Interviewer: What chemical problem does this site pose?

Designer: The target, an Lrp/AsnC family transcriptional regulator from Phyllobacteriaceae, presents a helix, a loop and a strand edge. Our antibody Fv must accommodate acids, arginines, hydrophobic side chains and exposed backbone close together. Every structure and outcome here is computed, not measured.

Interviewer: The target sequence is: MKCVFVQFRCRPGTTYDVADEIARREIHSELYSTSGEYDLLAKLYIPEEEDIGRFINDRLLDIDGIERSLTTLTFRAF

The starting heavy (HC) and light (LC) variable domains are: VH: QVQLQESGPGLVKPSETLSLTCTVSGGSISAAYVYWGWIRQPPGKGLEWIGSILHIGRTKYNPSLKSRVTISVDTSKNQFSLKMNSMTAADTAVYYCARESNEVDDGLVLVRRNFFAYWGQGTLVTVSS VL: QSALTQPPSVSGAPGQRVAISCTGSSANIGGGDGVHWYQQLPRTAPKLLIYGNDKRASGVPDRFSGSQSGTSASLVITGLQPEDEADYFCQSRDSSLKTKVFGTGTKVTVL

Computed backbone of the complex, before any changes:
């Protein structure tokens, strides 16, 4: 499993609707609302053989309230 | 090079259902980061988005048309389709299929844009008795 | 259907600068998806020129440029050429209507 973090910037007034939809889809291991440039932070475990971009896109692209996402790769847990 | 081609009848009777298919070649309908969309243009007029589909079958529709539109995808044939019920003279238009794209940087940054980068040549559908 | 407002036509001589406005609201052009521009030559499909307000699509000459400010967007053609004679449409997302909206279209005539 690959561990990645995805930050989402949501359209104004949609953050809770986006968070509810992500939670309903059960894609993430952890999901938080955050301060700053982004509104949500998700922790995902992705199968090693999967393309990370495709995995995220296929599961999240149709959530209209998402304006922007940033995926942060990880290499090692300490 | 990705190419799109519409096919289907050019004449539909009032109250009947339009059925169109878009065949994708030069690329896979399962390509990442894109939707596959339908847009129409009445003769001499502007463009109207009908709806779009993700290769896994998830759809989004223009709310003004949603009650009579169904978009579907067949990944084994590299095709997606449009059905529109209860056709009237007001539905006479050129129907285009298109690939709907976003900005993606290295697969890590997605910026939602939803622009139509590649279009089919279009097919005229006339609604007449 | 709702539409973004464009002038019906603009014209210019070869080599001149023309600008096409696209006027909307905070629900569409003022929103977050950006404004996109398409060129449509007679009896052909639209072709993407500009996406995300100001980015040129591949193969589009740098004499085409776009901008967005507030609830309006603009497409500028400098060094106007005879092959630029076409219809031009803007596009944006509309959050109130939950749909994609296109502009009313502008015919560019090269004199």
């Amino acid at each position: 499993m690959k561990c990645v973090f995805v930050q989402f910037r949501c359209r104004p007034g949609t953050t809770y609707d986006v968070a509810d939809e992500i939670a309903r889809r059960e894609i993430h291991s952890e999901l938080y609302s955050t301060s700053g440039e982004y509104d949500l932070l998700a922790k995902l475990y992705i199968p090693e053989e999967e393309d990370i971009g495709r995995f995220i896109n296929d599961r999240l692209l149709d959530i209209d309230g998402i304006e922007r996402s940033l995926t942060t790769l990880t290499f090692r847990a300490f | 090079q990705v190419q799109l081609q519409e096919s289907g009848p050019g004449l539909v009777k009032p109250s009947e259902t339009l059925s169109l298919t878009c065949t994708v070649s030069g690329g896979s309908i399962s390509a990442a980061y894109v939707y596959w969309g339908w847009i129409r243009q009445p003769p001499g007029k502007g463009l109207e988005w009908i709806g779009s589909i993700l290769h896994i079958g998830r759809t989004k529709y223009n709310p003004s048309l949603k009650s009579r539109v169904t978009i579907s995808v067949d990944t084994s044939k590299n095709q997606f389709s449009l059905k529109m019920n209860s056709m009237t003279a007001a539905d006479t238009a050129v129907y285009y299929c298109a690939r709907e794209s976003n900005e993606v940087d290295d697969g890590l940054v997605l910026v939602r844009r939803n622009f139509f980068a590649y279009w089919g040549q279009g097919t005229l559908v006339t609604v007449s008795s | 259907q709702s539409a973004l407002t464009q002038p019906p036509s603009v014209s210019g001589a070869p080599g001149q600068r023309v600008a096409i406005s696209c006027t909307g609201s905070s629900a569409n052009i003022g929103g977050g998806d950006g404004v996109h521009w398409y060129q449509q030559l007679p009896r052909t499909a639209p072709k993407l020129l500009i996406y995300g307000n100001d980015k040129r699509a591949s193969g589009v000459p740098d004499r085409f440029s776009g901008s967005q400010s507030g609830t309006s967007a603009s497409l500028v053609i400098t060094g106007l050429q005879p092959e630029d004679e076409a219809d031009y449409f803007c596009q944006s997302r509309d959050s109130s209507l939950k749909t994609k909206v296109f502009g009313t279209g502008t015919k560019v005539t090269v004199l």

Numbering is sequential along each chain, and each trial is compared with the template, the best design so far. In which direction does HC L108F push predicted binding?

Designer: Downward. In CDR-H3, Leu108 makes a backbone hydrogen bond with target Thr71 and rests against Thr71 and Leu73. Phe keeps the bond but loses the Thr71 packing, suggesting the ring fits less well.

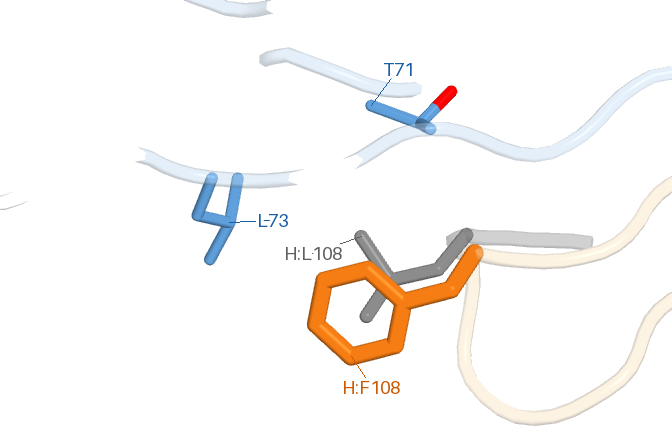
HC L108F beside target Thr71 and Leu73, with the old side chain gray, the new one orange and target residues blue. Dashes in these pictures mark polar contacts in a single prediction; some don't hold up in repeat predictions, and the text doesn't count them.

Interviewer: Rate HC G107S: helps, hurts, or neutral?

Designer: It hurts, by prediction. Gly107 only grazes target Gly53, and Ser finds no lasting contact, though HC Lys60 gains a bond to the target Asp62 backbone. Perhaps CDR-H3 needs glycine's flexibility.

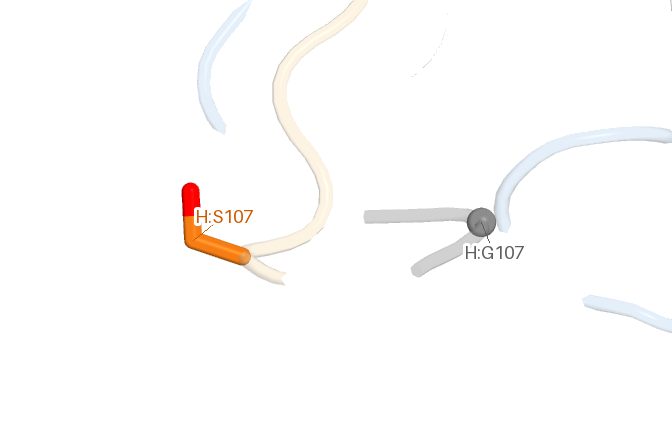
HC G107S, with the old binder laid onto the new pose.

Interviewer: Any binding benefit from HC L110R?

Designer: None. It's a large predicted liability. Leu110 in CDR-H3 lies against target Leu61 and pairs backbones with Ser69. With Arg, the complex cannot be placed reliably, plausibly because a charge suits that hydrophobic neighbour poorly.

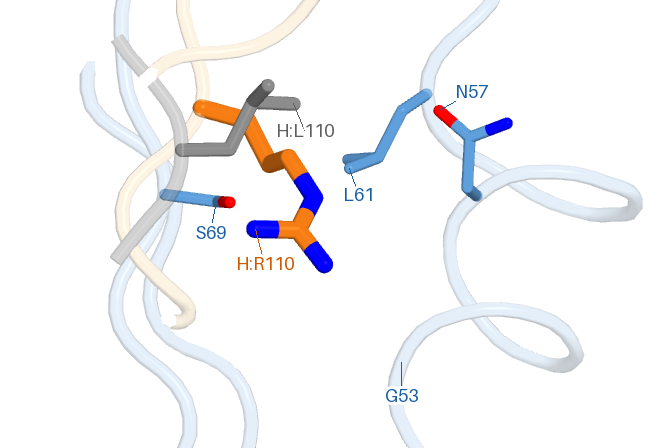
HC L110R near target Asn57, Leu61 and Ser69.

Interviewer: Which way does HC L108V push the prediction?

Designer: Downward. The backbone bond survives, but the shorter Val appears unable to reach across target Thr71 and Leu73. HC Leu110 also loses target Leu61.

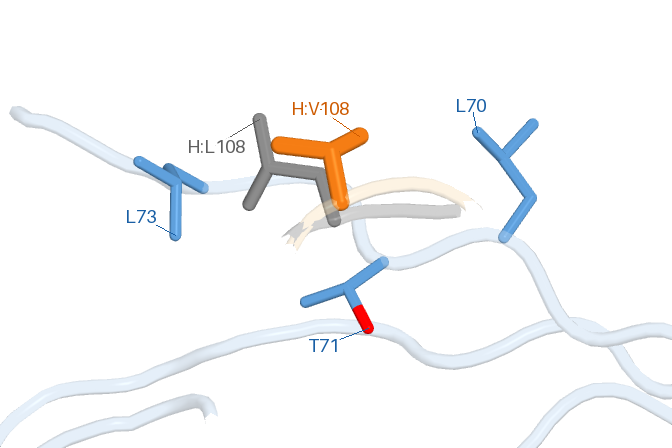
HC L108V near target Thr71 and Leu73.

Interviewer: How do you rate LC R93Y/S95D?

Designer: It helps predicted binding and becomes the template. In CDR-L3, Arg93 forms a salt bridge with target Asp64 but crowds the like-charged Arg11. Tyr hydrogen-bonds to Asp64 without that repulsion, while Asp95 replaces an unengaged Ser and bridges to Arg11. HC Tyr33 also gains contacts with target Asp51 and Arg54. Better charge matching is a likely explanation, but neither mutation can take sole credit.

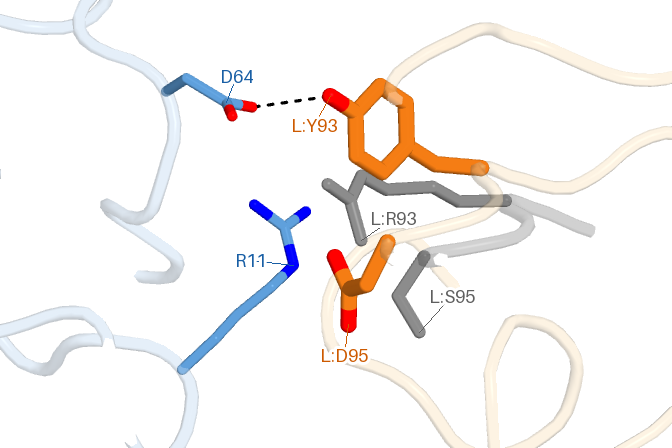
LC R93Y/S95D with target Arg11 and Asp64.

Interviewer: Any benefit from HC A31S/L110D?

Designer: None; predicted binding falls sharply, with no dependable placement. Ala31 in CDR-H1 merely brushes target Arg54, whereas Leu110 now contacts target Ile56, Asn57 and Leu61. I suspect the new charge, though this trial cannot separate the mutations.

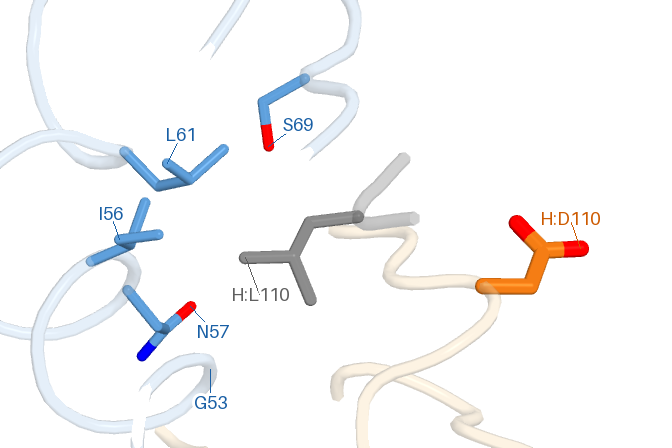
HC L110D laid onto the earlier pose, near target Ile56, Asn57 and Leu61.

Interviewer: Where does LC G32S/Y93F send predicted binding?

Designer: Downward. Ser32 in CDR-L1 settles against target Glu67, which Gly hardly reaches, but Phe93 lacks the hydroxyl that bonds to target Asp64. That loss may matter, although both changes arrive together.

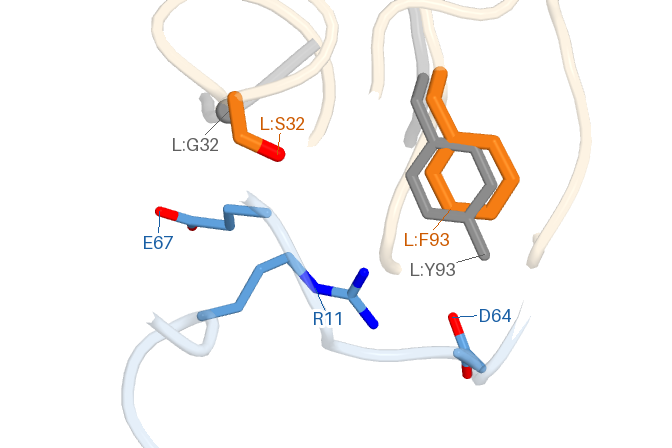
LC G32S/Y93F near target Arg11, Asp64 and Glu67.

Interviewer: Does HC A31L/L110D help, hurt, or do neither?

Designer: It hurts the prediction badly, and again the binder's position is uncertain. Two different residues at 31 give the same result, pointing toward the shared Asp110.

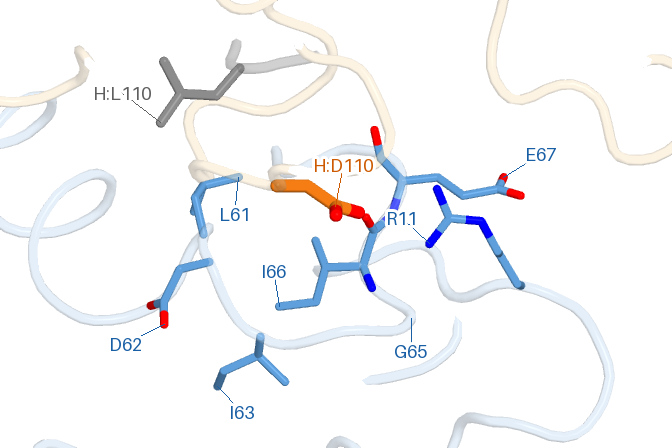
HC L110D laid onto the earlier pose, near target Leu61, Ile66 and Glu67.

Interviewer: Any gain from HC L108W?

Designer: None. It's a major predicted liability. Trp keeps Leu's contacts with target Thr71 and Leu73, so those don't explain it. Elsewhere, HC Tyr33 loses target Asp51 and Arg54, HC His55 loses its Arg54 bond, and LC Asp95 nears the like-charged target Asp64. The bulky ring may shift the whole interface.

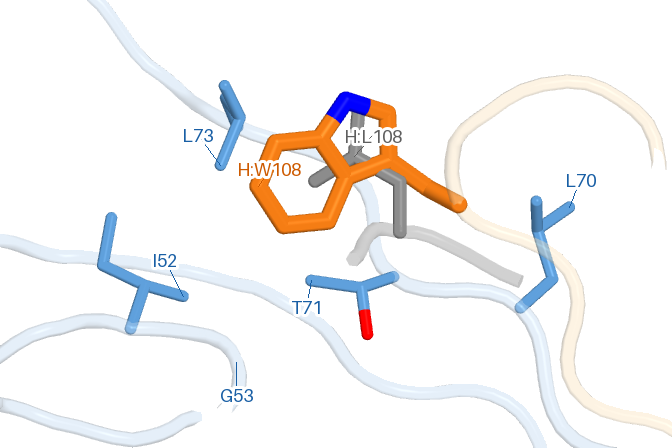
HC L108W near target Ile52, Thr71 and Leu73.

Interviewer: In which direction does HC L110M push binding?

Designer: Nowhere; the prediction stays about level. Met gives up target Ile56 and Asn57 but retains Leu61 and the Ser69 backbone bond. Another uncharged, hydrophobic side chain apparently suffices.

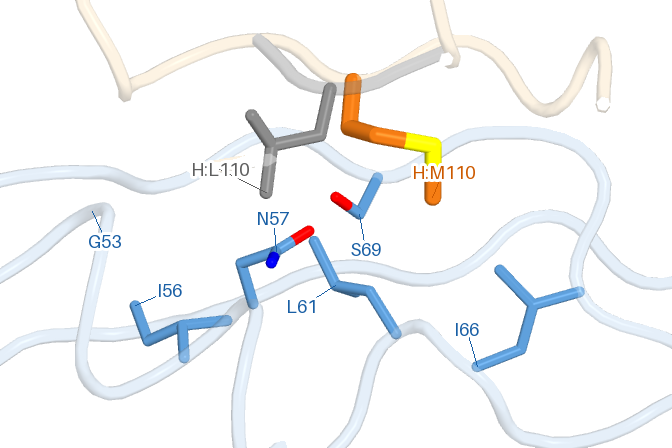
HC L110M near target Ile56, Leu61 and Ser69.

Interviewer: Rate HC Y33Q with LC K98M.

Designer: The pair hurts predicted binding greatly. Tyr33 in CDR-H1 spreads over target Gly53, Arg54 and Asn57 and hydrogen-bonds to Asp51 and the Arg54 backbone. Gln keeps only Asn57. At LC 98, Lys and Met both just skim target Asp64. Losing the ring is the likelier cause, but it isn't isolated.

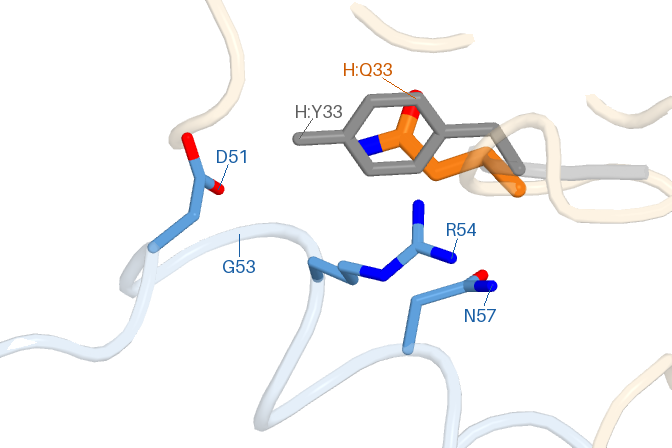
HC Y33Q near target Asp51, Gly53, Arg54 and Asn57.

Interviewer: Any benefit from HC L110D alone?

Designer: None. Predicted binding drops steeply, with no trustworthy pose, so this mutation is enough to account for both earlier pairs containing it. Since Arg fares poorly too, the spot beside target Leu61 seems to reject either charge.

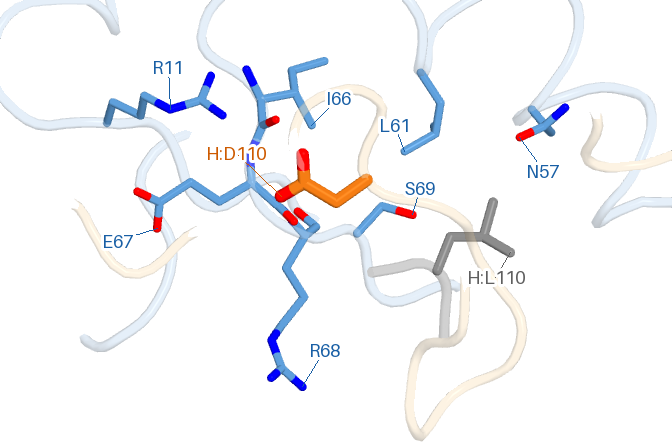
HC L110D laid onto the earlier pose, near target Asn57, Leu61 and Ser69.

Interviewer: Which way does HC A32L move predicted binding?

Designer: Upward, and it joins the template. Ala32 in CDR-H1 touches only target Arg54, while Leu also covers Gly53 and Asn57. Glycine has no side chain, which probably leaves room on the helix for Leu to fill. HC Tyr33 gives up target Asp51, Gly53 and Arg54 but gains a backbone bond to Asn57, and HC Tyr35 engages target Leu61 and Asp62.

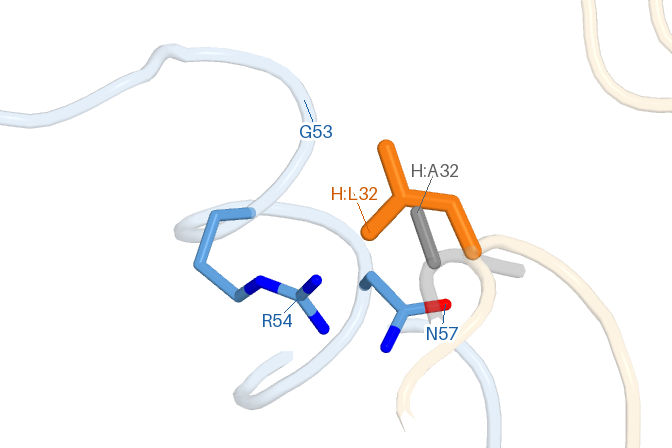
HC A32L against target Gly53, Arg54 and Asn57.

Interviewer: HC I56V: helps, hurts, or neutral?

Designer: Neutral in the prediction, so Ile stays. Both side chains rest against target Asp58 from CDR-H2, suggesting the extra carbon contributes little. LC Asp33 gains a salt bridge to target Arg11, with no net benefit.

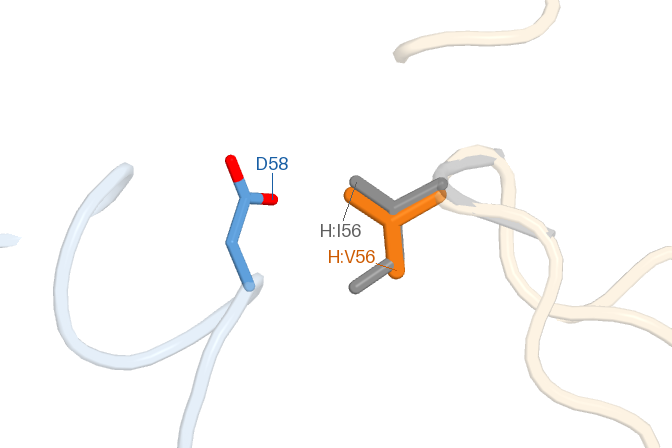
HC I56V beside target Asp58.

Interviewer: Does binding gain anything from HC R112G?

Designer: No, it's a severe predicted liability. Arg112 in CDR-H3 lies along target Glu67 and pairs with its backbone. Gly escapes the nearby positive charge of target Arg11 but loses both contacts. Arginine's long side chain may steady the pairing, outweighing any repulsion.

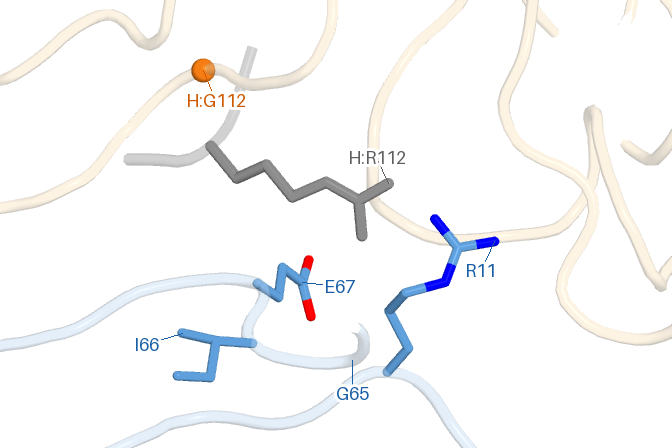
HC R112G near target Arg11 and Glu67.

Interviewer: In which direction does LC G31N push the prediction?

Designer: Downward. Gly31 in CDR-L1 has no stable target contact, and Asn only skims target Arg11. HC Arg112 even gains a bond to the target Ile63 backbone, so the contacts don't explain the drop.

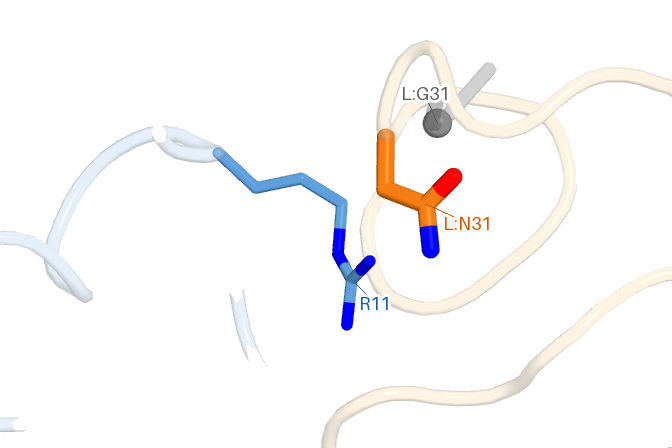
LC G31N near target Arg11.

Interviewer: How do you rate HC L110Y?

Designer: It helps predicted binding and enters the template. Like Leu, Tyr contacts target Leu61 and pairs backbones with Ser69. Around it, HC Tyr33 takes over the Leu61 contact from HC Tyr35, HC His55 settles against target Asp58, and HC Arg58 against target Arg25. The uncharged ring may seat the loops better, though its own contacts don't reveal why.

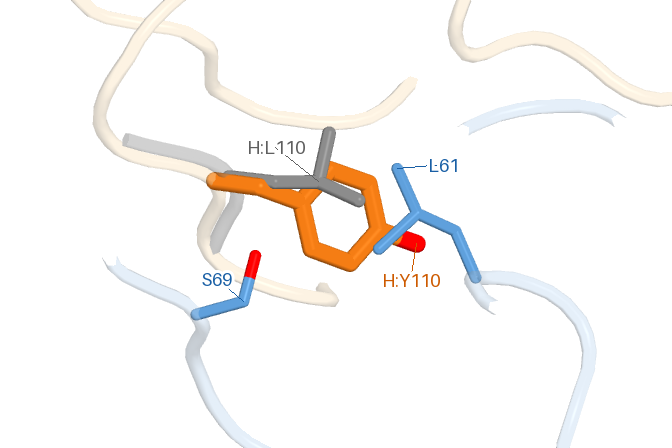
HC L110Y with target Leu61 and Ser69.

Interviewer: Any benefit from LC G32Q?

Designer: No predicted benefit, no harm, so Gly stays. Where Gly barely reaches target Arg11, Gln hydrogen-bonds to Arg9 and leans on Glu67. However, HC Arg112 loses a salt bridge with target Asp64, which may cancel the gain.

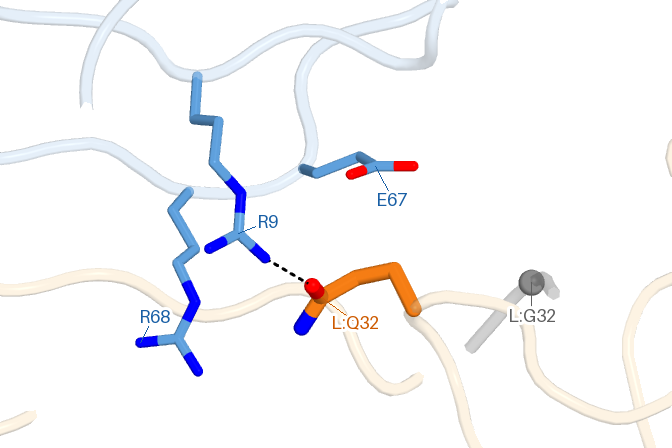
LC G32Q near target Arg9 and Glu67, with the old binder laid onto the new pose.

Interviewer: Which design comes out best?

Designer: The one carrying HC A32L/L110Y and LC R93Y/S95D. Its predicted binding is far better than the start's, and its interface is modelled with confidence.

Its sequence is: VH: QVQLQESGPGLVKPSETLSLTCTVSGGSISALYVYWGWIRQPPGKGLEWIGSILHIGRTKYNPSLKSRVTISVDTSKNQFSLKMNSMTAADTAVYYCARESNEVDDGLVYVRRNFFAYWGQGTLVTVSS VL: QSALTQPPSVSGAPGQRVAISCTGSSANIGGGDGVHWYQQLPRTAPKLLIYGNDKRASGVPDRFSGSQSGTSASLVITGLQPEDEADYFCQSYDDSLKTKVFGTGTKVTVL

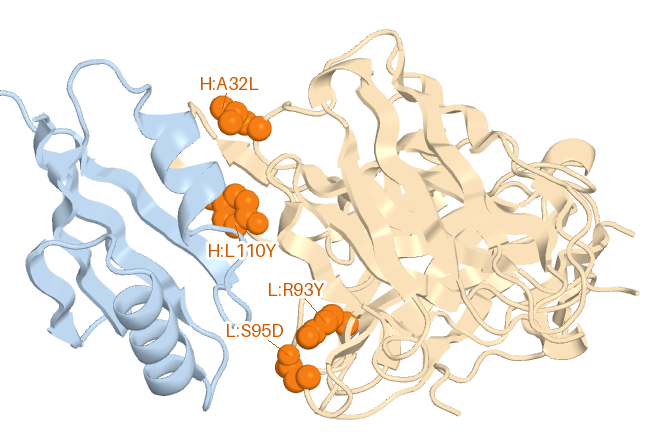
The whole final complex, with the target pale blue, the binder pale orange and side chains that differ from the start as orange spheres.

Interviewer: So what does this target want from a binder?

Designer: The predictions favor a CDR-H3 whose backbone pairs with target Thr71, Ser69 and Glu67 through HC 108, 110 and 112. Position 108 prefers Leu to smaller or aromatic replacements. Position 110 wants an uncharged side chain against target Leu61, with Tyr best of those tried, and 112 favors Arg over Gly.

On the target helix around Gly53, Arg54 and Asn57, they favor Leu at HC 32 and probably Tyr at HC 33. Near target Arg11 and Asp64, they favor Tyr93 and Asp95 together in the LC.

They argue against either charge at HC 110, Trp at HC 108, and replacing the glycines at HC 107 and LC 31, at least with the residues tried.